Researcher: The target is NADH dehydrogenase [ubiquinone] 1 alpha subcomplex subunit 2, and the binder is an antibody Fv, numbered sequentially along each chain.

Target: MGITLFRLASFTPKLKELRIILDPKGDTSKGVREYVERFYPNLKKSNPDLPILVRECSGVQPRLYARYGNGKEVSLSLANHAAPDIHKNLEAVGK

Starting design: VH: QVQLVQSGAEVKKPGASVKVSCKASGYDFTFYSMHWVRQAPGQGLEWMGYIDPDDGSTKYNEKFRGKATMTSDTSASTAYMELSSLRSDDTAVYYCARDLIGTLYLPYWGQGTTVTVSS VL: DIVMTQSPSTLSASVGDRVTITCKASQDIIDELAWYQQKPGKAPKLLISDANKLQSGVPSRFSGSGSGTEFTLTISSLQPDDFATYFCQQDYNQPATFGQGTKLEIK

Predicted complex (target, then binder):
């Protein structure tokens, strides 16, 4: 995926924290591992004050968690998704 | 089209329990939270909480903790809300409603389920 | 909990009138306020989110304004379909809370 195919807008200021949980070796986390390598640097650059926590746990099914200023938390499975699809999920969470 | 269809009206005696269902269609059931809102006769709206169908996690308005239990069945695209130890002041219309990601705004509502608690 | 107070509780008006309903929050909620319309026997309908963002399919005679603690819903030219009860709701903090409602009646 080439860098010229997307431009990250700043996420809504209502979003207060993102957490990505993944397995460093498991097959269901292959897409999210690729996503972190390819997209995370630009995501963090576009949102420098947003805490984005990546945690590795053996045997875990990968998930995305988002916490908002109103206290709402959203949880989405990332298992078996390709990196571009994971990016679409993060964009939806940050709208 | 997003559609939320709730179970029918219930008449219960004090001390009983009731379980209201809300069947969702027209969207990915696991992608959005399902909220429950109460409206007592002639009264305003009270937010009861929500469930995230993706992982089963819940948030309750503290007023309804211990009274309401929210669950979901992802294979049936259905959310449930159970009220326990019913009292006459639990008489109300109970709505399910779907939010937008990250908000408590409710653009889609079920038709409501009337629960009547009387001796 | 954030208390939402609407005024007036009841408003009598005629078709063609311009009407304004006010909602006050007990603390600063920035712009995190929605307006709902509810007709008897029906579920509420979301009209406006984030103080002034009109929902799809909602007539343009509805508009919202305000920020901080004071918000208004305006109907620029009242139509017969607009006689209903209106609720505000804050999105700023849990629990979500609604105003007590404003009943808009035919004069």
């Amino acid at each position: 995926m080439g860098i010229t195919l997307f431009r990250l807008a700043s996420f809504t200021p209502k979003l207060k924290e993102l957490r990505i949980i993944l397995d460093p070796k498991g097959d269901t986390s292959k897409g999210v591992r690729e996503y972190v390598e390819r997209f995370y640097p630009n995501l963090k650059k576009s949102n420098p004050d947003l805490p984005i926590l990546v945690r590795e746990c053996s045997g875990v099914q990968p998930r995305l968690y988002a916490r908002y200023g109103n206290g709402k938390e959203v949880s989405l499975s990332l298992a078996n998704h390709a990196a571009p699809d994971i990016h679409k999920n993060l964009e939806a969470v940050g709208k | 089209q997003v559609q939320l269809v709730q179970s029918g009206a219930e008449v219960k005696k004090p001390g009983a329990s009731v379980k209201v269902s809300c069947k969702a269609s027209g969207y990915d059931f696991t992608f959005y939270s399902m909220h429950w809102v109460r409206q007592a006769p002639g009264q305003g709206l009270e937010w009861m909480g929500y469930i995230d169908p993706d992982d089963g996690s819940t948030k309750y308005n503290e007023k309804f903790r211990g009274k309401a239990t929210m669950t979901s069945d992802t294979s049936a695209s259905t959310a449930y809300m159970e009220l326990s130890s019913l009292r006459s002041d639990d008489t109300a219309v109970y709505y399910c409603a779907r939010d937008l990601i990250g908000t408590l705004y409710l653009p889609y509502w079920g038709q409501g389920t009337t629960v009547t608690v009387s001796s | 909990d954030i208390v939402m107070t609407q005024s007036p509780s009841t408003l009598s008006a005629s078709v063609g009138d311009r009407v304004t309903i006010t909602c006050k929050a007990s603390q600063d909620i920035i712009d995190e306020l929605a307006w709902y319309q509810q007709k008897p026997g029906k579920a509420p309908k979301l009209l406006i989110s984030d103080a002034n963002k009109l929902q799809s399919g909602v007539p343009s005679r509805f508009s919202g304004s305000g920020s901080g603690t004071e918000f208004t819903l305006t109907i620029s030219s009242l139509q017969p379909d607009d006689f209903a009860t209106y609720f505000c709701q804050q999105d700023y903090n849990q629990p979500a809370t609604f105003g007590q409602g404003t009943k808009l009646e035919i004069k």

How does the binder sit?

Modeller: The complexes are modelled and the outcomes predicted from them; neither is measured. The antibody lies along a target strand and its neighbouring loop. Heavy Ser33, Tyr50 and Asp99 surround target Lys72, while heavy Gly102 and light Asp91 and Gln94 hydrogen-bond to target Asn70. Heavy Asp52, Asp54 and Asp55 face target Ser75 and Arg63. Heavy Phe31 and Ile101 cover target Leu76, Ala92 and Val93, and light Glu32 and Asp50 meet target Lys14.

Researcher: Is heavy D55E+G102L an improvement over the starting design?

Modeller: No, it is predicted to be much worse. Heavy Asp55 hydrogen-bonds to target Ser75, and the heavy Gly102 backbone to target Asn70. The mutations lengthen one side chain and add another where there was none. The variant has no reliable placement, and this step cannot separate their effects. The start remains the incumbent.

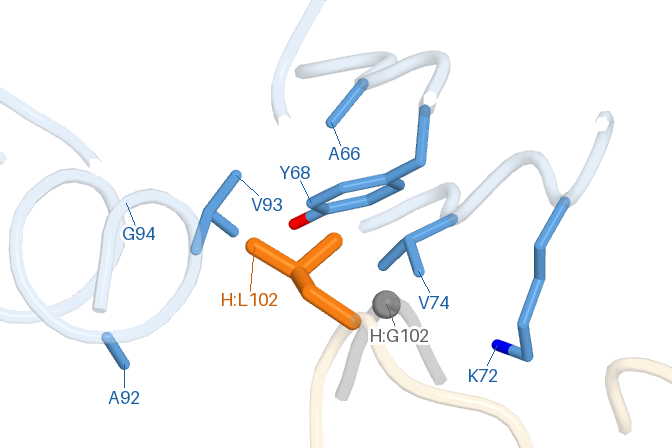
Heavy G102L overlaid on the earlier pose, with the old residue gray, the new orange, and target residues including Tyr68, Lys72 and Val74 blue. Dashes in these pictures mark polar contacts in a single prediction; the text goes by what most predictions agree on, which may be fewer bonds.

Researcher: What happens to affinity with heavy D54N+T103S?

Modeller: Predicted affinity falls sharply. Asparagine removes the charge that heavy Asp54 pairs with target Arg63, and serine takes a methyl from heavy Thr103, which only grazes target Asn70 and Lys72. The new contacts are uncertain, and either mutation could be responsible.

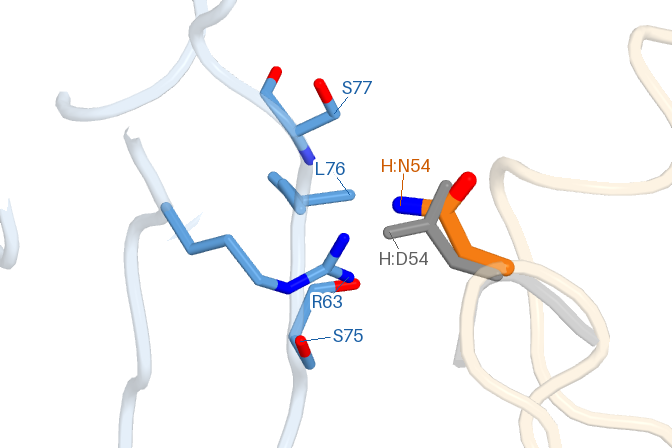
Heavy D54N overlaid on the earlier pose, with target Arg63, Ser75, Leu76 and Ser77.

Researcher: Is heavy T103W expected to keep, gain or lose binding?

Modeller: It is expected to lose a great deal, with no dependable pose. The threonine's faint contacts with target Asn70 and Lys72 do not explain that, though a large indole may disturb the heavy CDR3 loop.

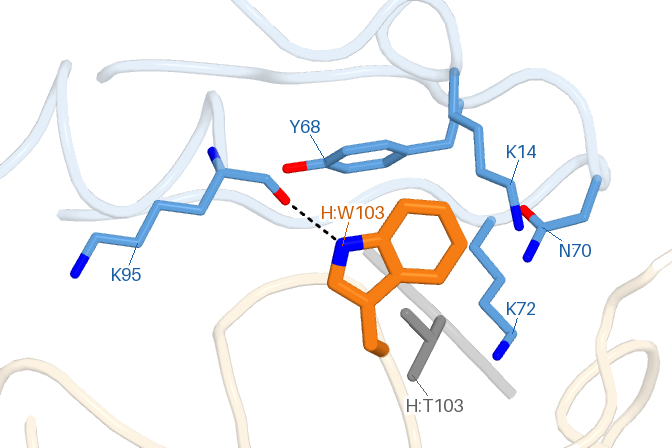
Heavy T103W with target Lys14, Tyr68, Asn70 and Lys72.

Researcher: Heavy L104Q and the incumbent bind about equally. True or false?

Modeller: False; the variant is predicted to bind far worse, and its position is unresolved. Heavy Leu104 also just brushes target Asn70 and Lys72. Perhaps it supports the loop's shape in a way polar glutamine cannot, but the contacts do not establish this.

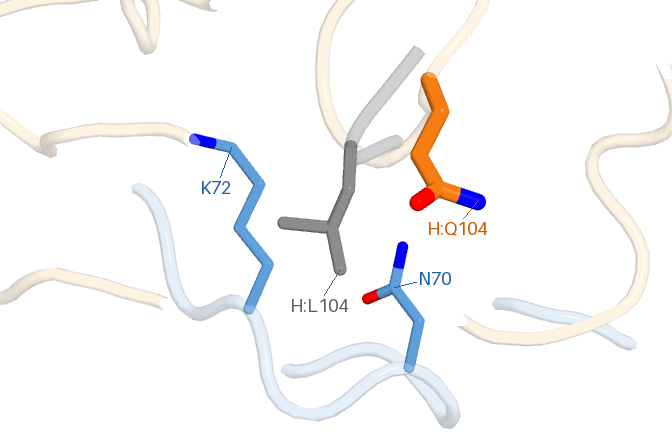
Heavy L104Q with target Asn70 and Lys72.

Researcher: Is heavy F31R+D52H predicted to improve on the incumbent?

Modeller: No, it is a large step backward. Heavy Phe31 rests against target Leu76 and Ala92, a nonpolar patch that probably suits arginine poorly. Histidine meanwhile puts a ring where heavy Asp52 hydrogen-bonds to the target Ser75 backbone. No clear pose emerges, and neither mutation can be singled out.

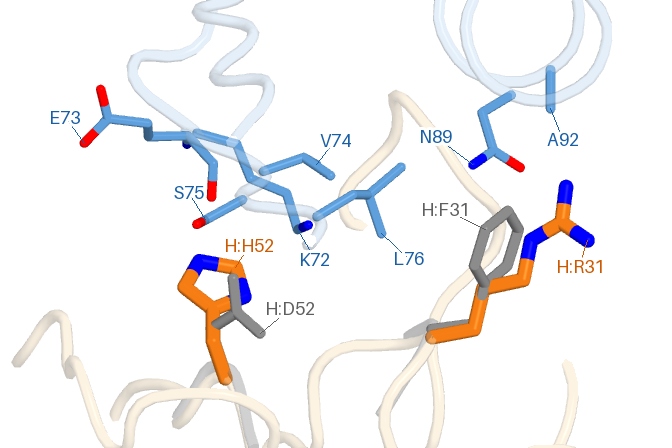
Heavy F31R+D52H overlaid on the earlier pose, with target Val74, Ser75, Leu76 and Ala92.

Researcher: Is heavy G102H+T103Y an improvement?

Modeller: No, modelled binding is much weaker, with no trustworthy placement. Two rings replace heavy Gly102, whose backbone bonds to target Asn70, and its lightly touching neighbour. Together they may change how the loop turns against the target.

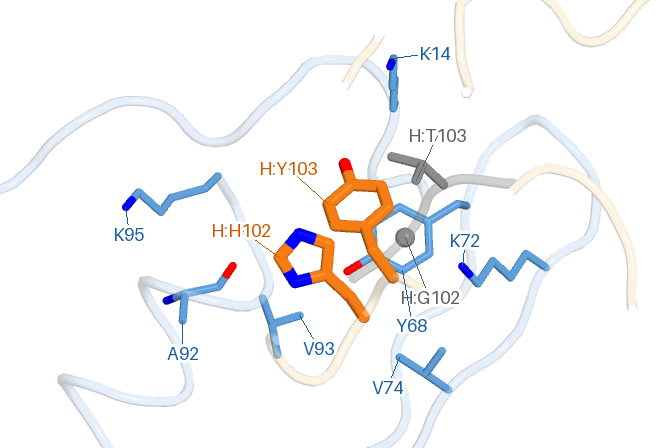
Heavy G102H+T103Y with target Lys14, Tyr68, Lys72 and Val93.

Researcher: What happens to affinity when light D91H+Q94Y is introduced?

Modeller: Computed affinity drops steeply. Light Asp91 hydrogen-bonds to target Asn70 through both backbone and side chain, and light Gln94 bonds to the backbone of target Asn70 and Gly71. Aromatic replacements may be unable to reproduce that geometry, although their own contacts cannot be assigned.

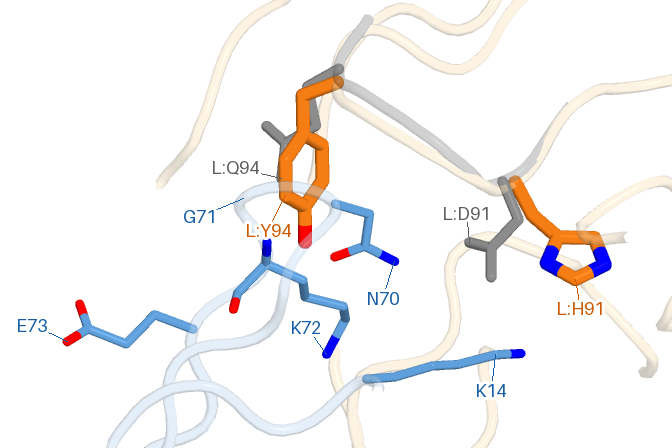
Light D91H+Q94Y overlaid on the earlier pose, with target Lys14, Asn70 and Gly71.

Researcher: Should heavy D54S + light N93G keep, gain or lose binding?

Modeller: It is predicted to gain, and becomes the incumbent. Heavy Ser54 trades the salt bridge with target Arg63 for a hydrogen bond, and adds another to the target Ser75 backbone. A short hydroxyl may suit this strand, and the salt bridge appears dispensable. Light residue 93 only skims target Asn70 before and after, but glycine could alter its loop, so the credit belongs to the pair.

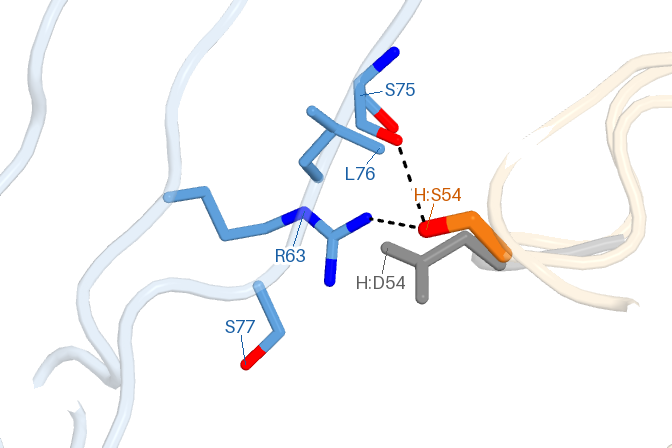
Heavy D54S with target Arg63, Ser75, Leu76 and Ser77.

Researcher: Adding heavy G102L alone leaves binding about equal. True or false?

Modeller: False; predicted binding is far worse, and the variant finds no convincing pose. Leucine is therefore damaging even without heavy D55E. Glycine's small size and flexibility may let the backbone reach target Asn70 with less strain.

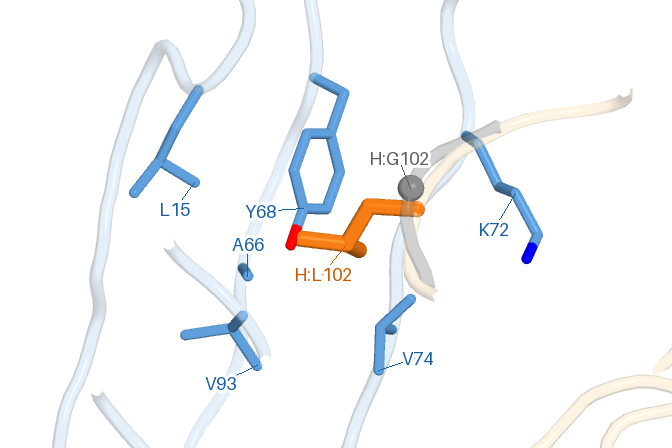
Heavy G102L overlaid on the earlier pose, with target Tyr68, Lys72, Val74 and Val93.

Researcher: Is heavy S33G+D55N predicted to be an improvement?

Modeller: No, a major setback, with the placement uncertain. Glycine removes the heavy Ser33 hydroxyl that bonds to target Lys72. Asparagine neutralizes heavy Asp55, possibly making it a poorer partner for target Ser75. Either change could matter.

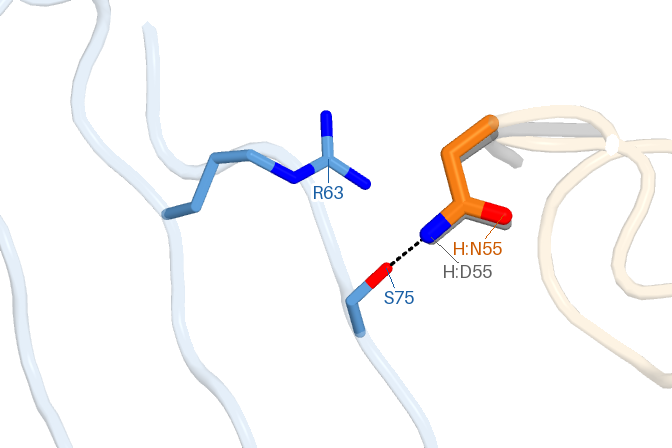
Heavy D55N with target Arg63 and Ser75.

Researcher: Is heavy D52N an improvement over the incumbent?

Modeller: Yes, a predicted improvement, and it is carried forward. In the incumbent, heavy Asp52 lacks its original hydrogen bond and only brushes target Glu73, Val74 and Ser75. Asparagine bonds to the target Ser75 backbone, although heavy Ile101 loses its packing against target Ala92. An amide can both donate and accept hydrogen bonds, which plausibly suits an exposed strand backbone.

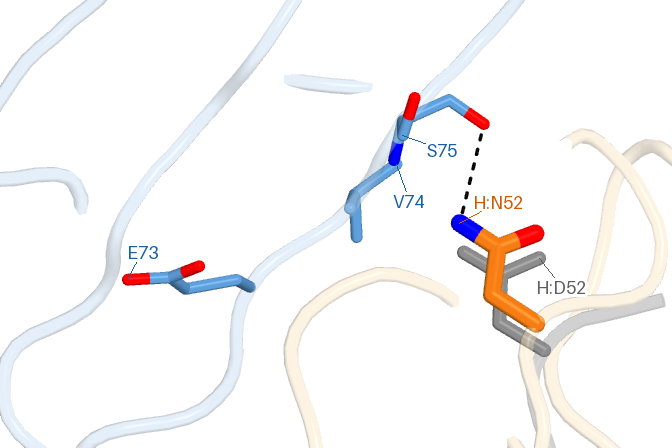
Heavy D52N with target Glu73, Val74 and Ser75.

Researcher: What does heavy G102Y+T103E do to affinity?

Modeller: Predicted affinity falls greatly, so the incumbent stays. Heavy Tyr102 keeps the backbone bond to target Asn70 and lies against target Thr12, Lys14 and Tyr68. Heavy Glu103 replaces glancing contacts with a salt bridge to target Lys14. Heavy Ile101 gains a backbone bond to target Lys72 and packing against target Ala92, and heavy Leu104 settles against target Asn70.

However, light Glu32 loses its packing with target Lys14, and light Gln94 its bond to the target Asn70 backbone. The heavy loop may gain at the light chain's expense, but the contacts alone do not explain so large a fall.

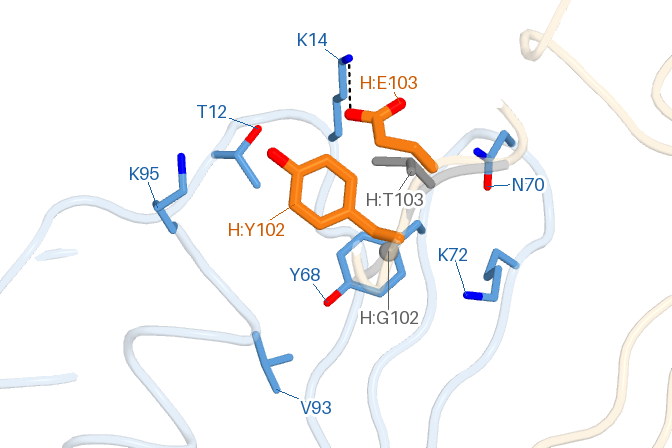
Heavy G102Y+T103E with target Thr12, Lys14, Tyr68 and Asn70.

Researcher: Is heavy F31H+D99Y expected to keep, gain or lose binding?

Modeller: It is expected to lose heavily, with no settled pose. Tyrosine cannot supply the salt bridge between heavy Asp99 and target Lys72, and histidine is more polar than heavy Phe31, which covers target Leu76 and Ala92. Both are plausible costs.

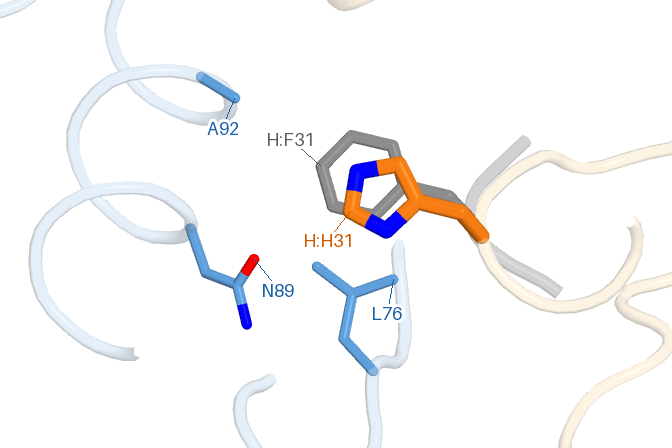
Heavy F31H overlaid on the earlier pose, with target Leu76, Asn89 and Ala92.

Researcher: Heavy S33W + light Y92S binds about as well as the incumbent. True or false?

Modeller: False; modelled binding is far weaker and the new contacts are unclear. Tryptophan may crowd target Lys72, to which heavy Ser33 hydrogen-bonds. Light Tyr92 hardly meets target Gly69 and Asn70, but losing its ring could also contribute.

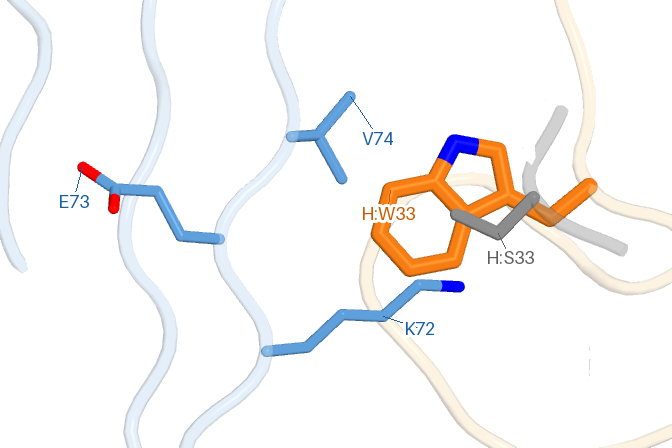
Heavy S33W with target Lys72, Glu73 and Val74.

Researcher: Is heavy T30Y+I101Q predicted to improve on the incumbent?

Modeller: Yes, and both mutations are kept. Heavy Thr30 scarcely reaches target Ser75 and Leu76, whereas tyrosine lies against that leucine and hydrogen-bonds to the target Ser77 backbone. Heavy Gln101 exchanges isoleucine's contact with target Val74 for packing against target Val93 and a bond to the target Ala92 backbone. Each combines packing with a polar tip, which may explain their joint gain.

Elsewhere, heavy Phe31 gains contact with target Asn89, heavy Asn52 with target Val74, and heavy Asp55 with the target Ser75 backbone. Heavy Ser54 loses its bond to target Arg63, light Asp91 its backbone bond to target Asn70, and light Glu32 its packing against target Lys14.

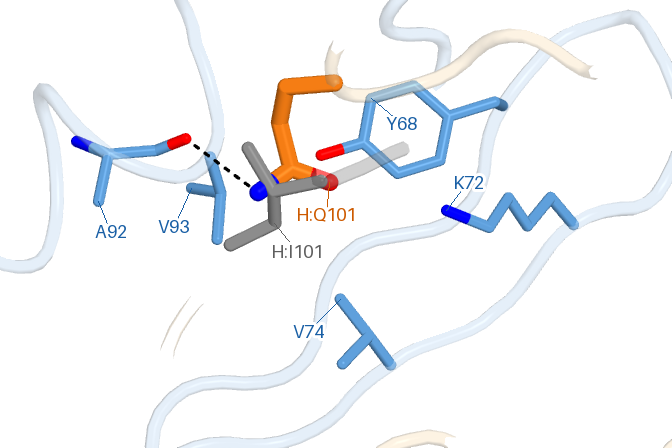
Heavy I101Q with target Val74, Ala92 and Val93.

Researcher: Which design is best overall?

Modeller: The one carrying heavy T30Y+D52N+D54S+I101Q and light N93G. It is predicted to bind far better than the start, with a confidently modelled interface.

Final design: VH: QVQLVQSGAEVKKPGASVKVSCKASGYDFYFYSMHWVRQAPGQGLEWMGYINPSDGSTKYNEKFRGKATMTSDTSASTAYMELSSLRSDDTAVYYCARDLQGTLYLPYWGQGTTVTVSS VL: DIVMTQSPSTLSASVGDRVTITCKASQDIIDELAWYQQKPGKAPKLLISDANKLQSGVPSRFSGSGSGTEFTLTISSLQPDDFATYFCQQDYGQPATFGQGTKLEIK

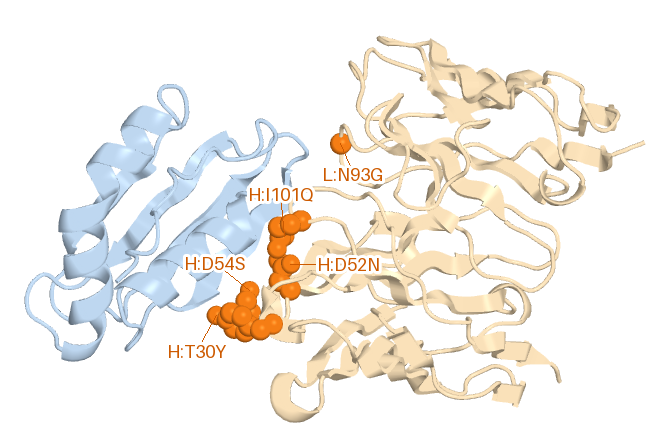
The whole final complex, with the target pale blue, the binder pale orange and side chains that differ from the start as orange spheres.

Researcher: What does this target want from a binder?

Modeller: The predictions favor short polar side chains along the target strand's backbone: in the final complex, heavy Asn52 bonds to target Glu73, and heavy Ser54 and Asp55 to target Ser75. They favor aromatic rings at heavy 30 and 31 over target Leu76, and a glutamine at heavy 101 reaching the target helix.

Target Lys72 is held by a small hydroxyl, a ring and an acid: heavy Ser33, Tyr50 and Asp99. Target Asn70 takes hydrogen bonds from heavy Gly102 and light Asp91 and Gln94, while target Lys14 pairs with the acidic light Glu32, Asp50 and Asp91.

The clearest things to avoid are leucine at heavy 102, tryptophan at heavy 103 and glutamine at heavy 104, each costly alone. Replacing heavy Phe31 or the polar partners of target Lys72 and Asn70 with the other residues tried also fares badly, though that evidence comes from pairs. The predictions favor leaving heavy Gly102, Thr103 and Leu104 intact, even when a replacement offers more contacts.